# Nanobody variants against YaaA

The target was the S4 domain-containing protein YaaA from Bacilli.

Target sequence: MADTVKINSEYVTLGQFLQMVDVVSTGGMAKAFLSEHPIYINGEQDNRRGRKLRNGDIVLIPGKGKLKIEQD

Starting nanobody, numbered sequentially rather than by an antibody scheme: EVQLLESGGGEVQPGGSLRLSCAASGFTISEKKLSWYRQAPGKQREWVSTIFTDGSANYAESVKGRFTISRDNAKNTLYLQMSSLRAEDTAVYYCAKPRLGPGPDGVYRLLPDYWGQGTLVTVKP

Predicted complex (target, then binder):
Amino acid sequence: MADTVKINSEYVTLGQFLQMVDVVSTGGMAKAFLSEHPIYINGEQDNRRGRKLRNGDIVLIPGKGKLKIEQD
Amino acid sequence: EVQLLESGGGEVQPGGSLRLSCAASGFTISEKKLSWYRQAPGKQREWVSTIFTDGSANYAESVKGRFTISRDNAKNTLYLQMSSLRAEDTAVYYCAKPRLGPGPDGVYRLLPDYWGQGTLVTVKP
């Protein structure tokens, strides 16, 4: 079962999300993390830092697990 | 120790503009995500905007297009430029260093980890 993470905006980018969930502390670290680790969004690999994550998206981050995005 | 000090609030006519400042100490603002929150009398504190370390920002729908979050790294200061102000924007505004954590319902949200004492913005009728 995926943990739920609320966002207050229509979307957050994958790079912003990684900072939100404390996987990386900076945007530069997000770029490095994405170059080294596969990210899956709704079961499909997508490592783009600018990938928009919206209500209902499920993001699998290696070492962190599955996180479900919900908009407040 | 981390400290945040808001300033720049005041009274303004509808349609007016204000710039809020948040002087930070104890950390470097360019290395952290930072947020503005506000609390109107008798209401719960609500999220306004977050700026991320790469300079990108997100806004609450109620303020999008009217408010701009920014920072000056040399002064270690966060700003909220407010324009087209309305009576509903009357609130005490807080800057915050947020952290992801579980809310009362067990669902994770960005929550203020540190925040200042706030600065009052009053939009006159």
């Amino acid at each position: 079962m995926a943990d739920t993470v609320k966002i207050n905006s229509e979307y957050v980018t994958l790079g912003q999300f990684l900072q939100m969930v404390d996987v990386v502390s900076t945007g530069g670290m997000a770029k490095a993390f994405l170059s080294e680790h596969p990210i899956y969004i709704n079961g499909e690999q997508d490592n783009r830092r600018g990938r928009k994550l919206r209500n209902g998206d499920i993001v699998l981050i290696p070492g962190k697990g599955k996180l479900k995005i919900e908009q407040d | 120790e981390v400290q945040l000090l808001e300033s720049g609030g005041g009274e303004v006519q509808p349609g007016g503009s204000l710039r809020l400042s948040c002087a930070a100490s104890g950390f470097t603002i360019s290395e952290k995500k930072l947020s503005w929150y506000r609390q109107a009398p008798g209401k719960q504190r609500e999220w306004v905007s977050t700026i991320f370390t790469d300079g990108s920002a997100n806004y609450a729908e109620s303020v999008k297009g009217r408010f701009t979050i920014s920072r000056d790294n040399a002064k270690n200061t966060l700003y909220l430029q407010m324009s087209s102000l309305r009576a509903e924007d009357t609130a005490v505004y807080y800057c915050a260093k947020p952290r992801l954590g579980p809310g009362p319902d067990g669902v994770y949200r960005l929550l203020p980890d540190y925040w200042g004492q706030g600065t009052l913005v009053t939009v006159k009728p």

All structures were modeled, so every effect on binding is a prediction and not a measurement.

Trial 1. K33I/N58H reduced predicted binding relative to the starting design, the first parent. In CDR1, K33 had formed a salt bridge with target D22, hydrogen-bonded to the Q19 backbone and lain against Q19 and M20. In CDR2, N58 had touched target S9 and hydrogen-bonded to Q16. Isoleucine cannot replace lysine's polar interactions, but the variant could not be placed reliably, and either mutation may have contributed.

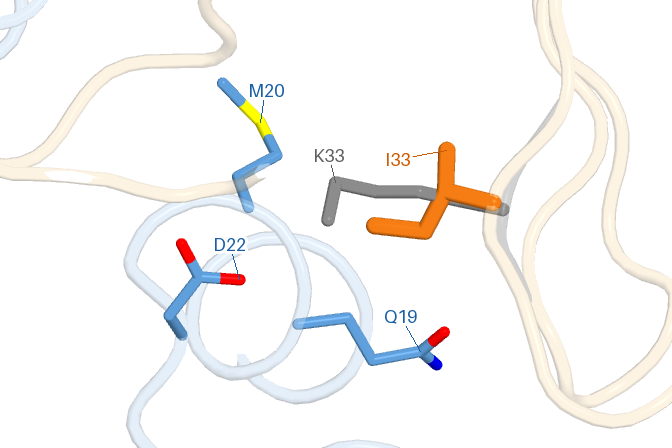
K33I overlaid on the parent's pose, with the old side chain in gray, the new one in orange and target Q19, M20 and D22 in blue. Here and below, any dashes link polar atoms that lie close in one sampled model; the description keeps to bonds found in a majority of the models.

Trial 2. The predicted effect of K33I/F52A was negative. Besides removing the charge opposite target D22, the pair took away the CDR2 ring that had covered Q16, Q19 and M20 on a target helix. Alanine is probably too small to span that surface, although no dependable complex emerged and the separate costs remained unknown.

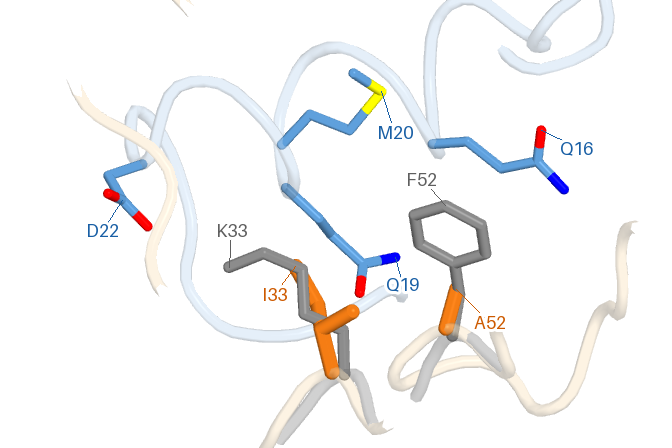
K33I/F52A overlaid on the parent's pose, beside target Q16, Q19, M20 and D22.

Trial 3. The R109W variant was predicted to bind more weakly. R109, in CDR3, had rested against target K6, despite their like charges, and formed a salt bridge with D72. Tryptophan removed both the repulsion and the attraction. Its position was uncertain, but the outcome suggested that the salt bridge was worth more than any relief near K6.

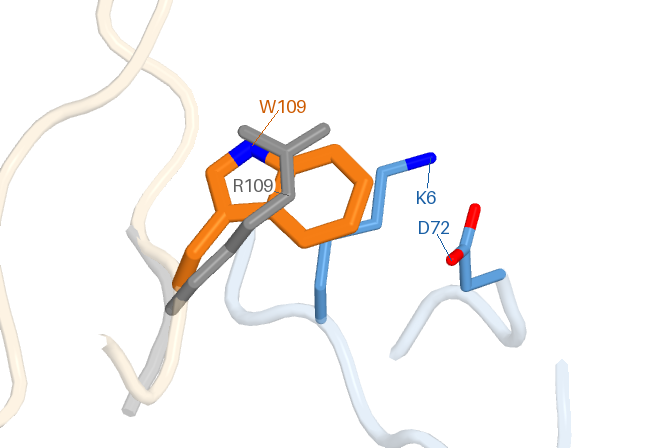
R109W with target K6 and D72.

Trial 4. S56T left predicted binding essentially unchanged. Serine and threonine at this CDR2 position each hydrogen-bonded to target Q16. Threonine keeps the hydroxyl, and its extra methyl group found no new contact, so the parent retained serine.

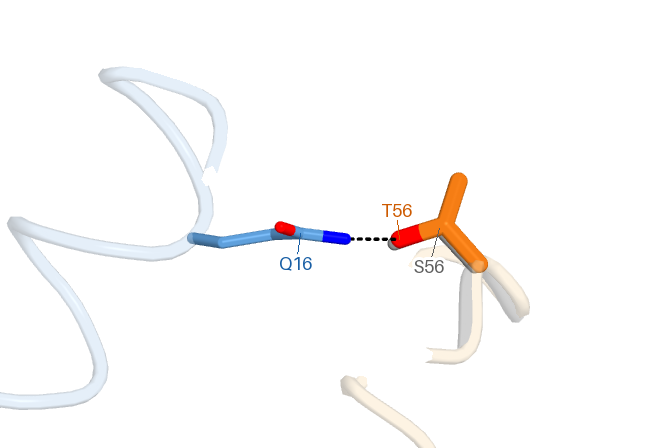
S56T next to target Q16.

Trial 5. With L100Y, predicted affinity increased greatly. Leucine at this CDR3 position had touched only target V21, whereas tyrosine reached V5 on a strand as well as M20 and V21 on the helix. The larger ring probably filled this hydrophobic patch more completely. Elsewhere, framework W47 gained contact with target S9, binder F52 lost contact with M20, and binder Y108 lost its contact with V5 and its backbone hydrogen bond to T4. This variant became the parent.

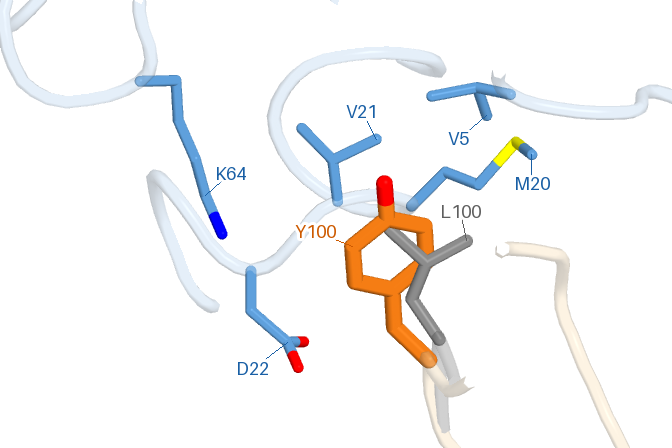
L100Y among target V5, M20, V21, D22 and K64.

Trial 6. N58Y had a strongly negative predicted effect. The compact CDR2 asparagine had fitted against target S9 while hydrogen-bonding to Q16. Tyrosine may have been too bulky for that space, with its hydroxyl too far out to replace the amide, but no reliable arrangement of the complex was available to confirm this.

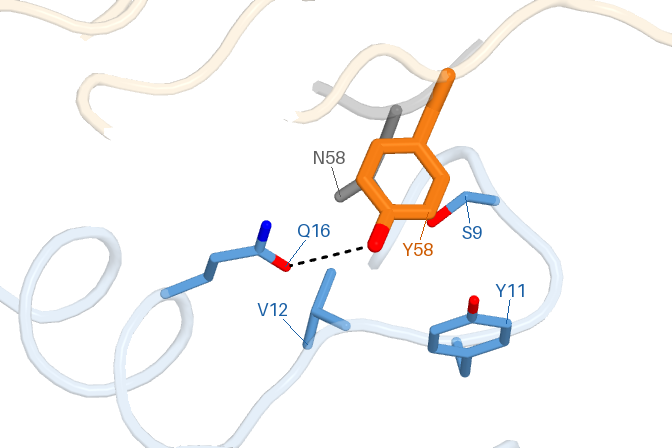
N58Y with target S9, Y11, V12 and Q16.

Trial 7. After F52Y, predicted binding was about the same. Either ring lay against target Q16 and Q19, so this CDR2 site appeared to tolerate an added hydroxyl. Nearby, binder N58 lost its hydrogen bond to Q16 without an evident net cost. The mutation was not carried forward.

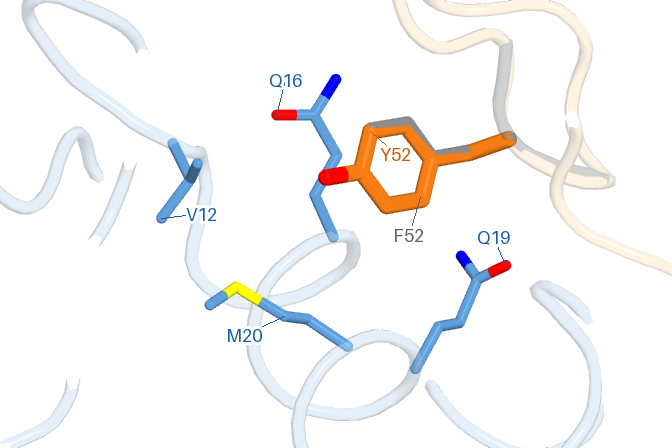
F52Y beside target V12, Q16, Q19 and M20.

Trial 8. V107G/L110Y sharply decreased predicted affinity. In the parent's CDR3, V107 had leaned on target strand residues T4 and K6, and L110 on M20. Glycine removes a side chain and loosens the backbone, while tyrosine needs more room than leucine. Either could have disturbed the fit, and the variant's binding mode was unresolved.

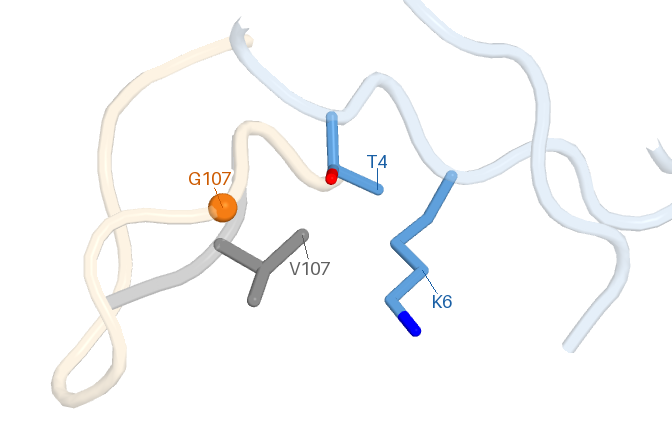
V107G opposite target T4 and K6.

Trial 9. The Y108E variant was predicted to bind much more weakly. This CDR3 residue kept its backbone hydrogen bond to the backbone of target K6, so the contacts did not explain the result. One possibility was that a carboxylate was poorly suited to the surroundings of the target's nonpolar V5.

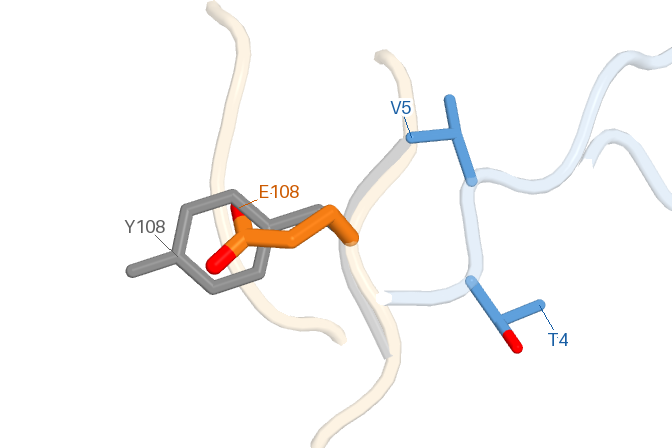
Y108E near target T4 and V5.

Trial 10. For Y100W/Y108E, predicted binding was greatly reduced. Binder Y100 had covered target V5, M20 and V21, and Y108 had paired with the K6 backbone, but the new contacts could not be assigned with confidence. Since Y108E alone had carried a large penalty, the trial said little about tryptophan except that it did not compensate.

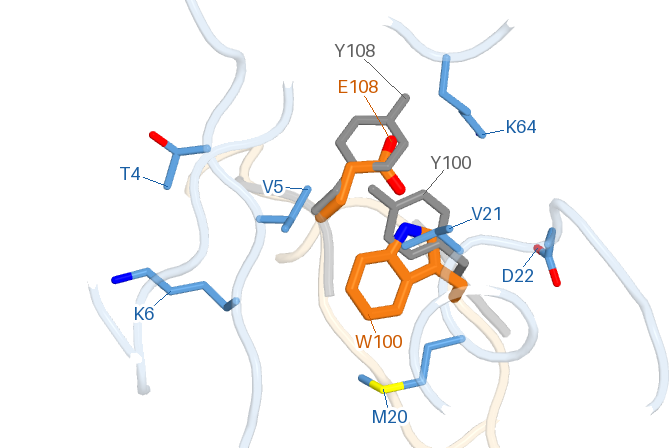
Y100W/Y108E with target T4, V5, K6, M20, V21, D22 and K64.

Trial 11. S56N/Y100N lowered predicted affinity substantially, and no convincing complex was obtained. Binder S56 had hydrogen-bonded to target Q16, while Y100 had spanned V5, M20 and V21. A small polar amide seemed a poor substitute for a ring on that hydrophobic patch, although a cost from S56N could not be excluded.

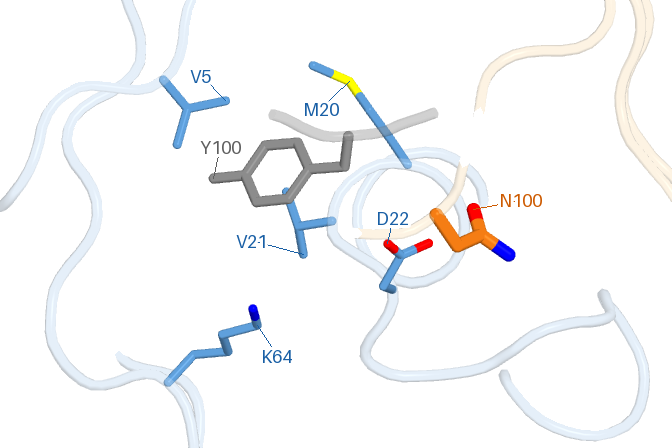
Y100N overlaid on the parent's pose, with target V5, M20, V21, D22 and K64.

Trial 12. The predicted effect of K33S/R109F was strongly negative. Binder K33 and R109 had paired with the target's acidic D22 and D72, respectively, and neither serine nor phenylalanine can form a salt bridge. Lost charge pairing was a plausible cause, but the variant's placement was uncertain and the loss could not be divided between the mutations.

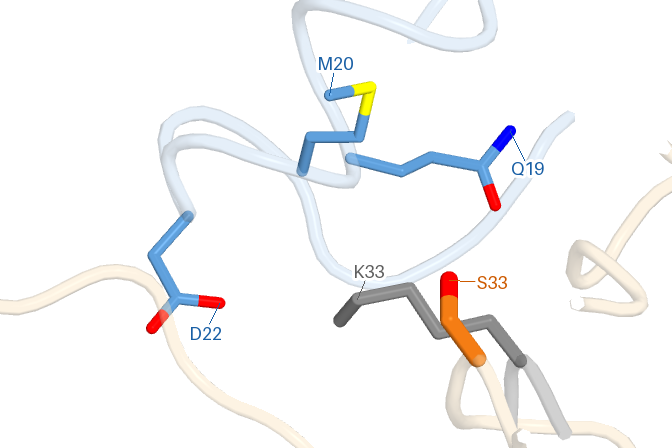
K33S beside target Q19, M20 and D22.

Trial 13. With L110S, the nanobody was predicted to bind far more weakly. The CDR3 leucine had made a hydrophobic contact with target M20, which binder Y100 also touched. The serine variant gave no trustworthy pose, but a short polar side chain would probably leave part of the methionine uncovered.

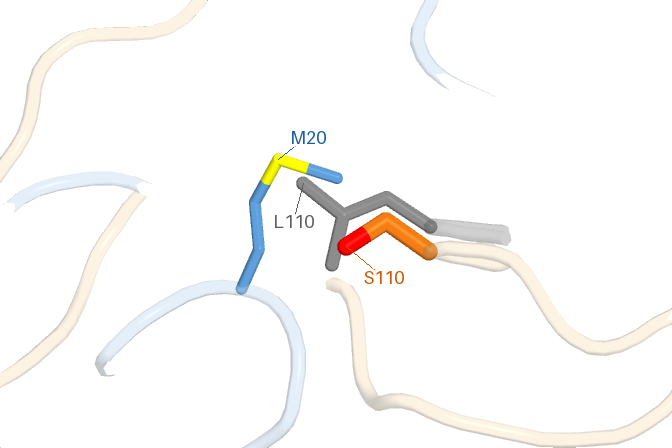
L110S next to target M20.

Trial 14. L34M/T53I improved predicted binding. Residue 34, in CDR1, had no persistent target contact before or after. In CDR2, I53 kept the backbone hydrogen bond to target Q19 and rested on S25, giving up threonine's contact with T26 and its side-chain hydrogen bonds to Q19 and the G27 backbone. Binder D54 gained backbone and side-chain hydrogen bonds to Q19, and K33 exchanged packing against M20 for a hydrogen bond to its backbone. This rearrangement may have outweighed the lost bonds, though neither mutation was tested alone. Both entered the parent.

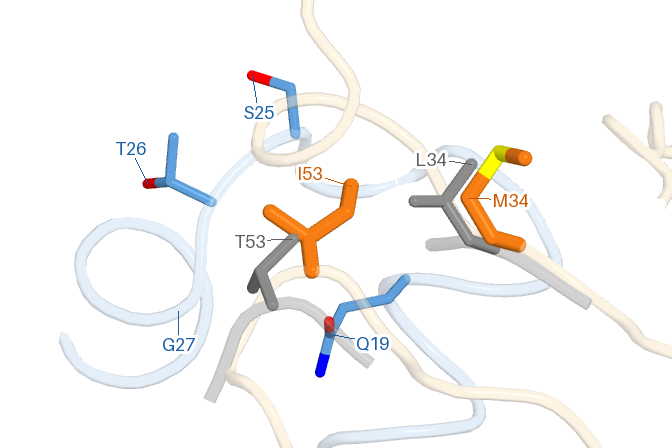
L34M/T53I with target Q19, S25, T26 and G27.

Trial 15. P98T increased predicted affinity. Neither proline nor threonine at this CDR3 position made lasting contact with the target, so the contacts offered no explanation. Replacing proline frees the backbone and restores an amide hydrogen, which might have helped the loop adopt its binding shape. The mutation was carried forward.

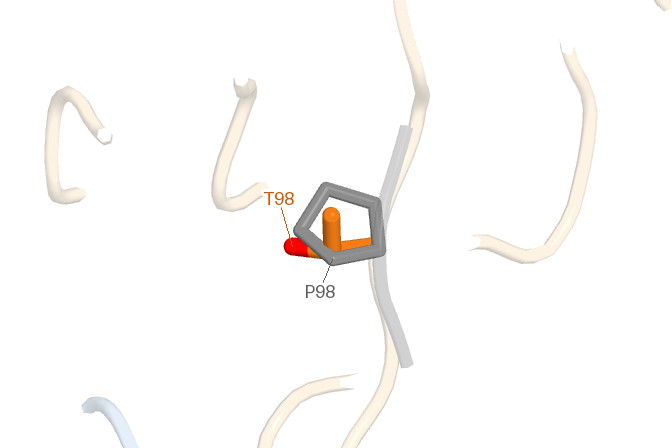
P98T, with no target residue near enough to be drawn.

Trial 16. I53N greatly reduced predicted binding. Isoleucine had sat against target S25 and hydrogen-bonded through its backbone to Q19, whereas asparagine only grazed them. Binder K33 gained packing on Q19 but lost its D22 salt bridge and its bond to the M20 backbone. Binder Y108 took over the V5 contact from Y100 and regained its backbone bond to T4. Threonine and isoleucine are both β-branched, so that shape may have helped seat CDR2.

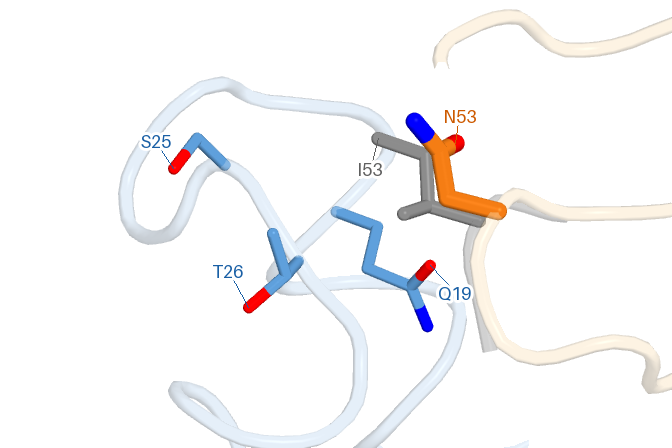
I53N near target Q19, S25 and T26.

Trial 17. With R109F/D113Y, predicted affinity fell steeply. F109 lost the salt bridge to target D72 and scarcely reached K6, while residue 113, also in CDR3, had no stable target contact in either form. Binder D54 lost a salt bridge that it had made with target R49 in the parent, I53 left S25, and K33 lost its bond to the M20 backbone. New contacts of K33, D54 and Y108 with target Q19, G27 and T4, respectively, evidently did not compensate. The result agreed with trial 3, but D113Y may also have acted indirectly.

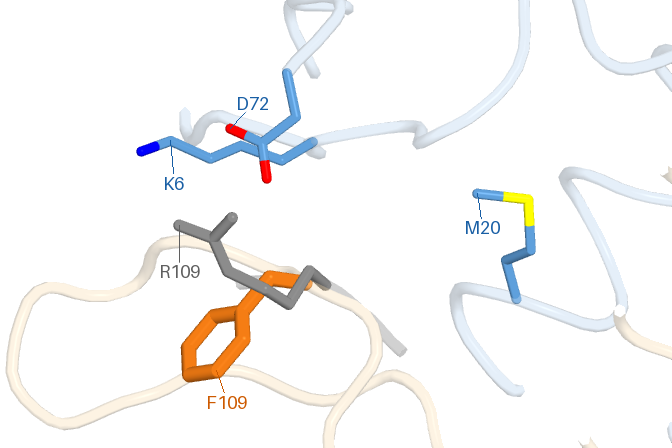
R109F with target K6, M20 and D72.

Trial 18. The D54T/Y100I variant was predicted to bind much more weakly. In CDR2, D54 had hydrogen-bonded to target Q19 and paired with R49, while Y100 had covered V5, M20 and V21. Threonine lacks the charge and isoleucine lacks the ring's reach. Either loss could have mattered, and the model did not settle on a clear binding mode.

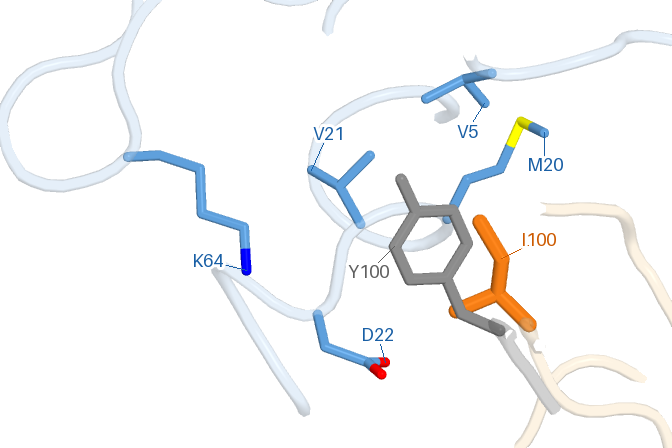
Y100I among target V5, M20, V21, D22 and K64.

Trial 19. F52N had a large negative predicted effect. The CDR2 phenylalanine had stretched across target Q16, Q19 and M20, and the asparagine variant could not be positioned with confidence. Given that tyrosine had been tolerated, the site appeared to depend on a broad aromatic face against the helix.

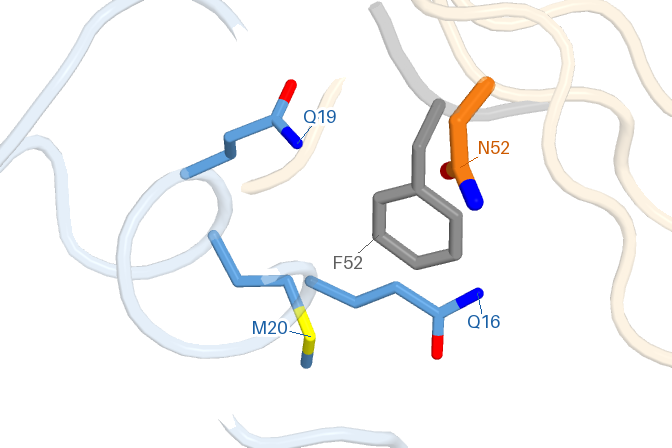
F52N beside target Q16, Q19 and M20.

The best design overall was L34M/T53I/P98T/L100Y. It was predicted to bind far more tightly than the starting nanobody, and its interface was modeled with confidence.

Final sequence: EVQLLESGGGEVQPGGSLRLSCAASGFTISEKKMSWYRQAPGKQREWVSTIFIDGSANYAESVKGRFTISRDNAKNTLYLQMSSLRAEDTAVYYCAKTRYGPGPDGVYRLLPDYWGQGTLVTVKP

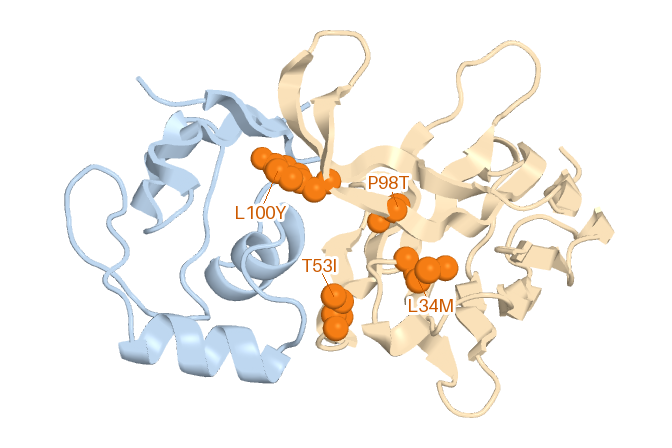
The whole final complex, with the target in pale blue, the nanobody in pale orange and the side chains of L34M/T53I/P98T/L100Y as orange spheres.

Against this target, the predictions favored nonpolar cover over helix residues Q16, Q19, M20 and V21 and the adjacent V5. On the binder, that meant tyrosine at 100, an aromatic ring at 52 and leucine at 110. They also favored a β-branched residue at 53, best as isoleucine together with M34, and threonine over proline at 98, away from direct contact.

Around that core, the preferred models paired binder K33, D54 and R109 with target D22, R49 and D72, although only R109 was mutated alone. They kept a small hydroxyl side chain at 56 and asparagine at 58 for target Q16, and V107 and Y108 along the target strand. The predictions argued against small polar residues at 52 or 110, asparagine at 53, glutamate at 108, and bulky rings at 58 or 109.